# Editing a helical minibinder against an archaeal NFACT domain

The starting design is a 64-residue minibinder with two helices, rich in arginine and glutamate, and the prediction finds no settled way for it to sit on its target. That target is an archaeal NFACT RNA-binding domain-containing protein, or possibly one domain of it.

Target sequence: MKFREFTTSSGKKVLCGKNAEQNEELVKQFIGKENLIFHTAKPGSPFCVIEKIKHTKKDEKETAIFCASKSQDWRDNRGDVEVNFFRGSEVYKRKDMKTGMFGVKRFRTMIAEKKDIEKFISKLIKTS

Starting binder sequence: MDEEAFVLKIMIRKTEARLRRARRRVRRARRDGSPDLERLERLERVRRSILRALREALRRAEAQ

Modelled complex:
Amino acid sequence: MKFREFTTSSGKKVLCGKNAEQNEELVKQFIGKENLIFHTAKPGSPFCVIEKIKHTKKDEKETAIFCASKSQDWRDNRGDVEVNFFRGSEVYKRKDMKTGMFGVKRFRTMIAEKKDIEKFISKLIKTS
Amino acid sequence: MDEEAFVLKIMIRKTEARLRRARRRVRRARRDGSPDLERLERLERVRRSILRALREALRRAEAQ
Repeated sequence: MKFREFTTSSGKKVLCGKNAEQNEELVKQFIGKENLIFHTAKPGSPFCVIEKIKHTKKDEKETAIFCASKSQDWRDNRGDVEVNFFRGSEVYKRKDMKTGMFGVKRFRTMIAEKKDIEKFISKLIKTS
Repeated sequence: MDEEAFVLKIMIRKTEARLRRARRRVRRARRDGSPDLERLERLERVRRSILRALREALRRAEAQ
């Protein structure tokens, strides 16, 4: 099963689930680890994970923008998207949670601004 | 208990708190004539939209 991949400007690999099953598989690999995981504040988001624990705040911003760009919130509204981010050590999976659903003990947020999401998408079209 | 509804209730509670804070920031910015007013108003609208989406998801989960 192949996840979506994105490489940040500093060379950090980001993995992203394409559906509920991939989200389940991806996040389970990082439960209990200190990797940073992203999901939009609204339902209908991929989970995105920075593969390396050591990263920069720029990596965090770029990953949040990537996550937002693949979200239902972006598809529906084409505006600013609030993105939650948290470490794998803050994630839990209770018995009977649906595939792709997780609880998060503590998270931080940032805004992926519309202009940055649009710029990111435009850059993907042009990159080679 | 429905675990999806449980998670959604937690997220709703957190979003309500964040919306209250956003509303306070807008009120202060209006009173003070802050150049940030428009940005803060957008944040408030975003958080209202999030809350609406979470409440809709909760209604659907509880109807299952």

All structures and binding changes described here come from computation, with nothing measured at the bench. Each variant is made from the best design so far, called the incumbent, and is compared with it.

## S49D

Replacing binder Ser49, in helix 2, with aspartate gives a variant that comes out behind in the prediction. A small neutral hydroxyl becomes a negative charge. Neither design docks convincingly, so no particular contact explains the loss, and serine stays.

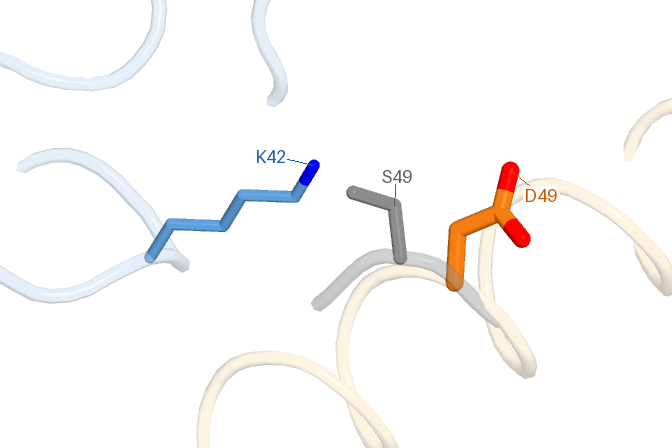
S49D near target Lys42, with the old side chain in gray, the new one in orange and target residues in blue. In every panel, a dashed line is a polar contact in that particular model; only those that persist from model to model count as bonds in the text.

## I50W

Tryptophan in place of binder Ile50, the next residue along, scores below the incumbent. The indole ring offers much more surface to bury, but the binder still finds no definite placement. The edit is dropped.

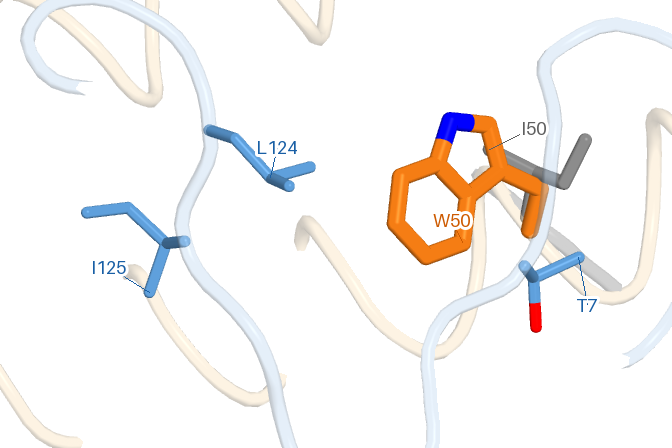
I50W with target Thr7, Leu124 and Ile125, the old binder laid onto the new pose.

## S49E

Glutamate at binder position 49 is predicted to diminish binding. It reaches one methylene farther than aspartate and leaves the pose just as uncertain. Neither acid improves on serine in this background.

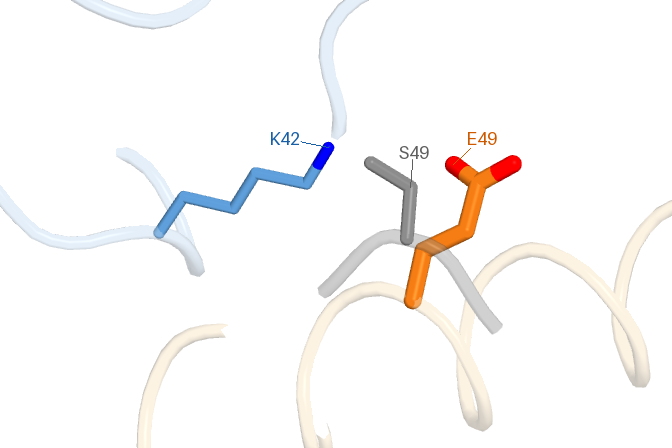
S49E beside target Lys42.

## A53Y

Changing binder Ala53 to tyrosine is predicted to destabilize the complex. This position lies about one turn beyond residue 50, and the edit swaps a methyl group for a bulky phenol. Without a reliable pose, the cause remains open.

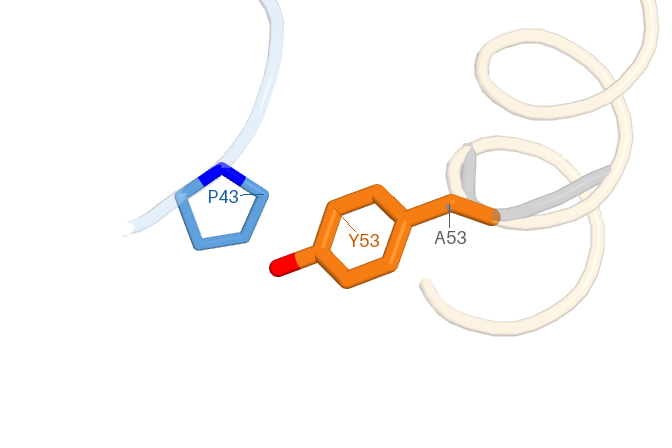
A53Y near target Pro43, with the old binder superimposed on the new pose.

## A57L

A leucine replacing binder Ala57, another turn along helix 2, comes out behind in the prediction. The added hydrophobic surface does not settle the binder on the target, and the starting design remains the incumbent.

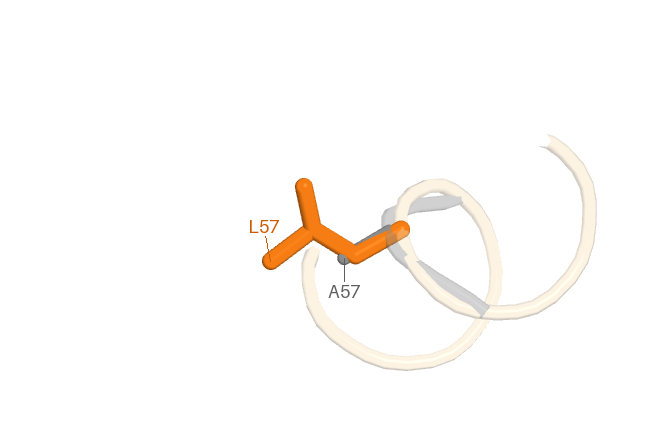
A57L with the old binder laid onto the new pose and no target residue close enough to draw.

## K14R

In helix 1, exchanging binder Lys14 for arginine scores below the incumbent. The positive charge is kept but spread over a flat guanidinium group. Docking is too uncertain to say why this does worse, and lysine is retained.

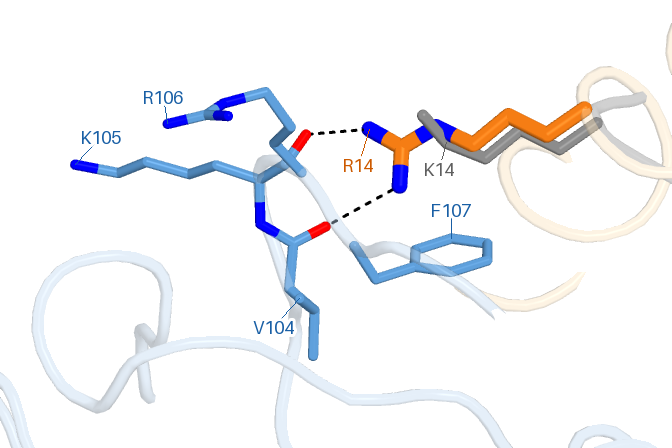
K14R alongside target Val104, Lys105, Arg106 and Phe107.

## E3N

Asparagine in place of binder Glu3, near the start of helix 1, leaves predicted binding about the same. This variant does have a readable pose, in which Asn3 hydrogen-bonds to target Asp96, including its backbone, and rests against Asp96 and Met97. Plausible contacts need not add up to a better design, and Glu3 stays.

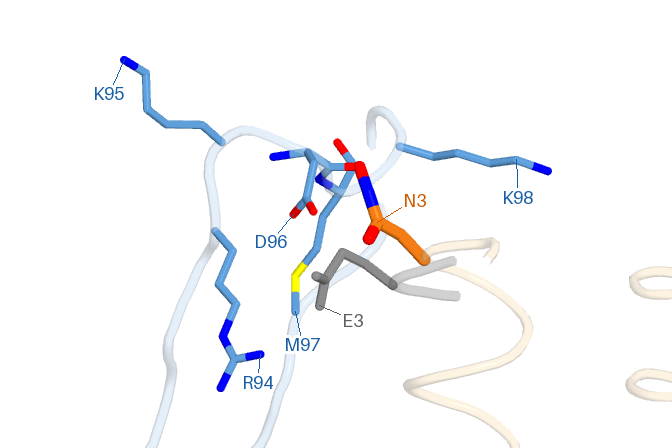
E3N beside the target stretch from Arg94 to Lys98.

## I50T

Threonine at binder position 50 is predicted to boost binding greatly. Where the isoleucine design has no dependable pose, Thr50 lies against target Ala41 and hydrogen-bonds to Glu82, on a target strand.

Both side chains branch at the beta carbon, but threonine is smaller and carries a hydroxyl. It probably suits a site where a small nonpolar patch adjoins a carboxylate, which would also fit the poor showing of bulky tryptophan. The I50T variant becomes the incumbent.

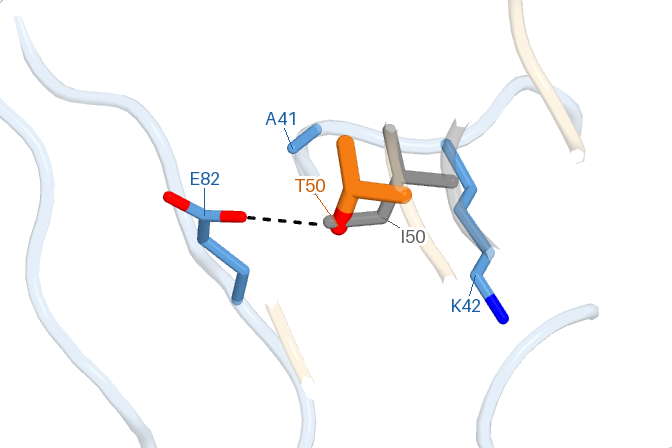
I50T among target Ala41, Lys42 and Glu82.

## R47F

Replacing binder Arg47, a turn before Thr50, with phenylalanine is predicted to destabilize the complex. Arginine forms a salt bridge with target Glu82, whereas the ring merely leans on that residue. Elsewhere, binder Thr50 gains packing against Glu82 and binder Met11 loses its contact with target Phe107. The likely cost is depriving the carboxylate of a polar partner, and Arg47 is kept.

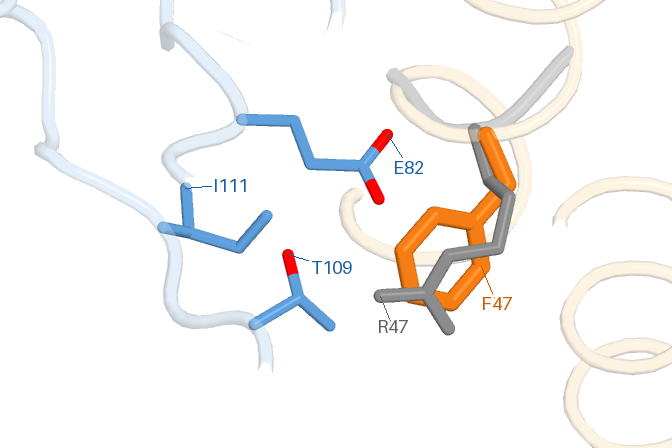
R47F with target Glu82, Thr109 and Ile111.

## V7M

Methionine at binder position 7, in helix 1, comes out behind in the prediction. Val7 only grazes target Met97 and Phe102, while the longer chain settles against Met101 and Gly103. At the same time, binder Glu3 loses its packing against target Asp96. The extra length may disturb how the helix meets this loop, so that a local gain carries a cost nearby.

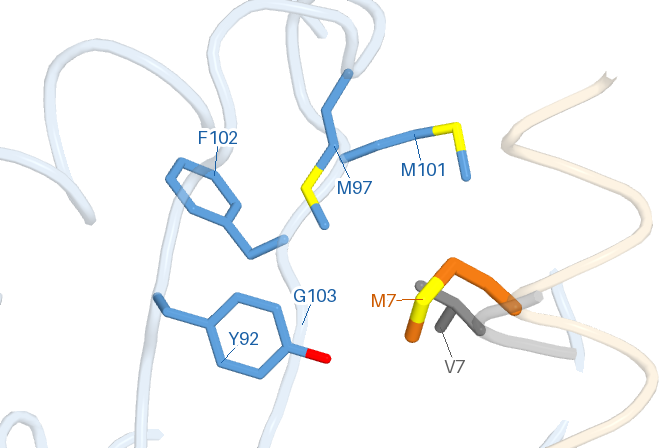
V7M amid target Tyr92, Met97, Met101, Phe102 and Gly103.

## V46T

Changing binder Val46, in helix 2, to threonine scores level with the incumbent. The two residues have nearly the same shape, and both lie against target Glu82 and Ile111. This suggests that the site tolerates a hydroxyl as long as the shape is preserved. Valine stays.

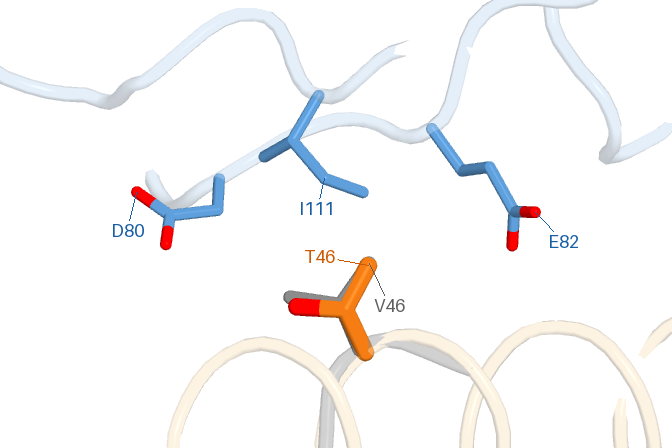
V46T next to target Asp80, Glu82 and Ile111.

## R47H

Histidine at binder position 47 makes little difference to predicted binding. A hydrogen bond to target Glu82 replaces the salt bridge, and binder Arg18 gains contact with target Thr109. Set beside R47F, this suggests that a ring is acceptable here if it can still offer Glu82 a polar interaction. The incumbent keeps its arginine.

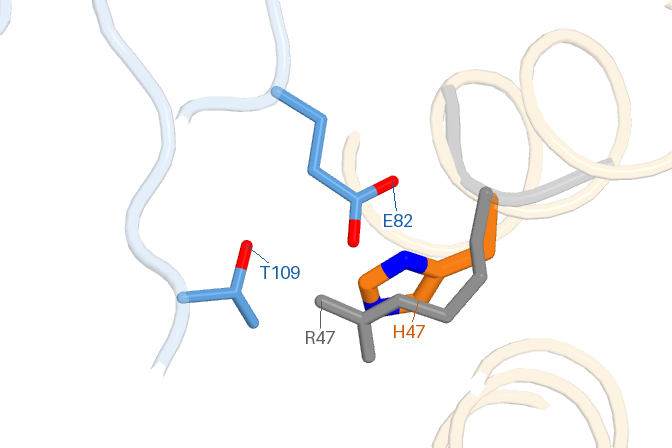
R47H with target Glu82 and Thr109.

## T50D

Aspartate in place of binder Thr50 falls far behind in the prediction. The binder adopts a different pose, and Asp50 makes no consistent contact with the target, giving up both the packing on Ala41 and the hydrogen bond to Glu82. In the old pose two carboxylates would be neighbors, so repulsion is a reasonable explanation. Being small and polar appears insufficient at this position.

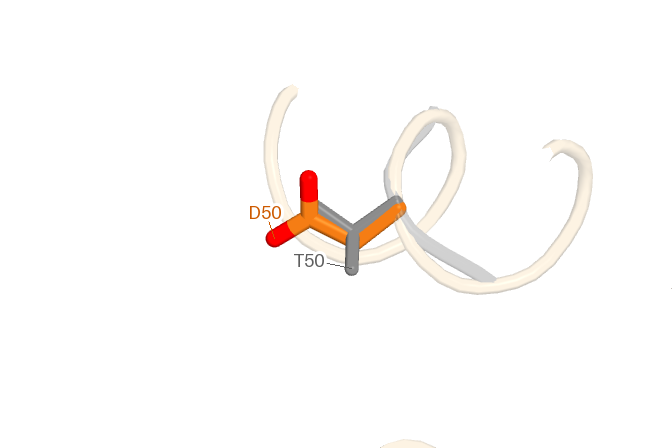
T50D with the old binder overlaid on the new pose, where no target residue is near enough to show.

## V46Y

Tyrosine at binder position 46 is predicted to diminish binding sharply. Valine fits against target Glu82 and Ile111, but with tyrosine the binder no longer has a credible placement. Since threonine is tolerated, the size of the ring is a likelier problem than its hydroxyl. The incumbent still carries I50T alone.

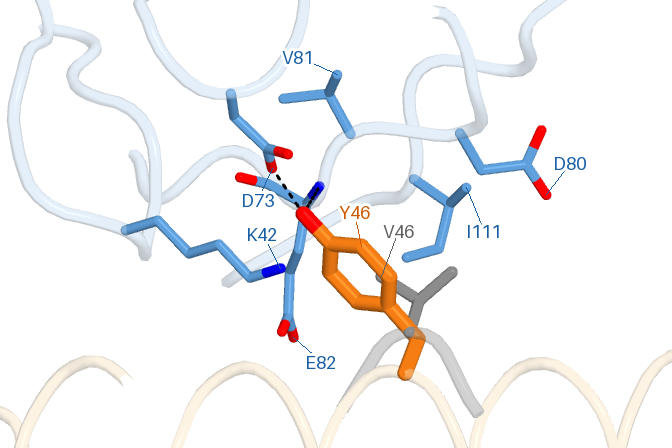
V46Y with nearby target residues including Lys42, Asp80, Glu82 and Ile111.

## I10F

Replacing binder Ile10, in helix 1, with phenylalanine is predicted to stabilize the complex by a wide margin. Isoleucine just brushes target Tyr92, whereas the ring packs against Val104 and Phe107. The longer, flatter side chain seems to reach a hydrophobic patch that isoleucine leaves unfilled. This variant, carrying I50T and I10F, becomes the incumbent.

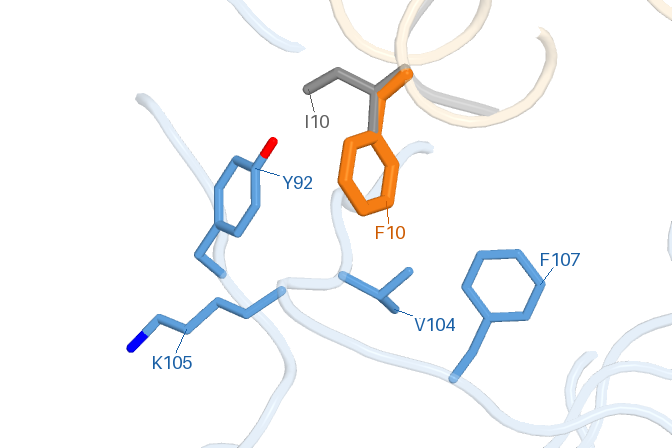
I10F among target Tyr92, Val104, Lys105 and Phe107.

## V7F

Phenylalanine at binder position 7 scores far below the incumbent. In this background Val7 rests on target Gly103. Phe7 keeps that contact and adds target Val104, but binder Phe10 loses its own contact with Val104. The two rings, one turn apart, may be competing for the same surface. As with methionine, enlarging residue 7 coincides with a neighbor losing a contact, and valine stays.

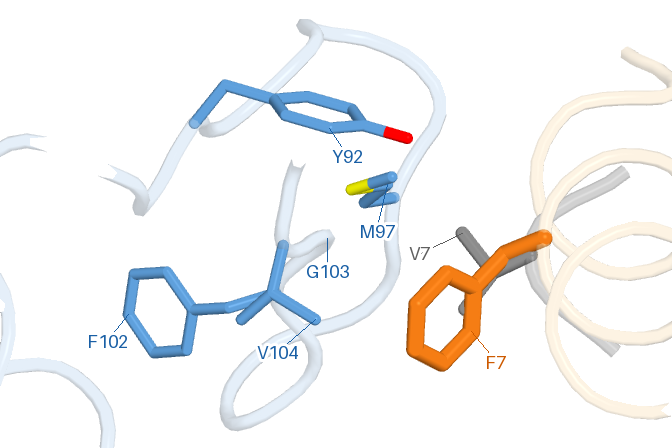
V7F with target Tyr92, Met97, Phe102, Gly103 and Val104.

## The design with I10F and I50T

The best design overall differs from the start by I10F and I50T. It comes out far ahead of the starting design in the prediction, and its interface is modelled with confidence.

Final binder sequence: MDEEAFVLKFMIRKTEARLRRARRRVRRARRDGSPDLERLERLERVRRSTLRALREALRRAEAQ

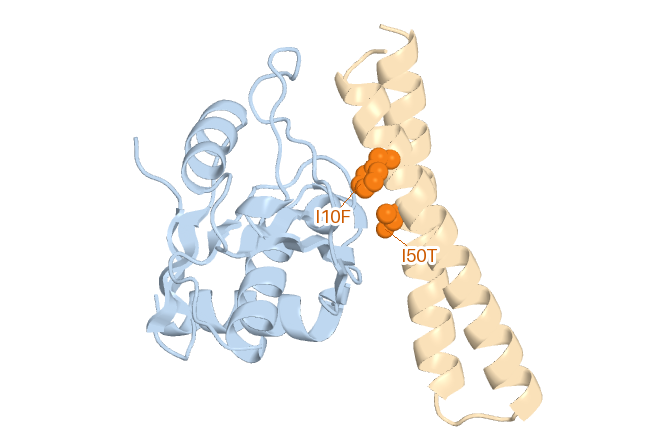
The whole final complex, with the target in pale blue, the binder in pale orange and the side chains of Phe10 and Thr50 as orange spheres.

## What this target wants from a binder

The predictions favor a binder that covers two surfaces of different character. Helix 1 follows the target from Arg94 to Thr109, where the preference is for an aromatic residue at binder position 10, against target Val104 and Phe107. Binder Met11, Lys14 and Arg18 also gather around Phe107, with Arg18 hydrogen-bonding to its backbone. At the start of the helix, binder Glu3 and Glu4 form salt bridges with target Arg94 and Lys98, respectively. Position 7 does best with a compact valine against target Gly103.

Helix 2 meets a more polar surface centered on target Glu82. Here the predictions favor a small hydrogen-bond donor, threonine, at binder position 50, a polar partner such as arginine or histidine at 47, and a compact branched residue, valine or threonine, at 46. Around these, binder Arg42 pairs with target Asp80, binder Leu43 lies on target Ile111, and binder Ser49 and Ala53 meet target Lys42. These supporting contacts appear in the final model, but no variant tests them in a well-docked design.

The changes to avoid, according to the predictions, are extra bulk at binder positions 7, 46 and 50, a negative charge at 50, and a purely nonpolar ring at 47. A larger side chain is favored only at position 10, where there appears to be hydrophobic space waiting to be filled.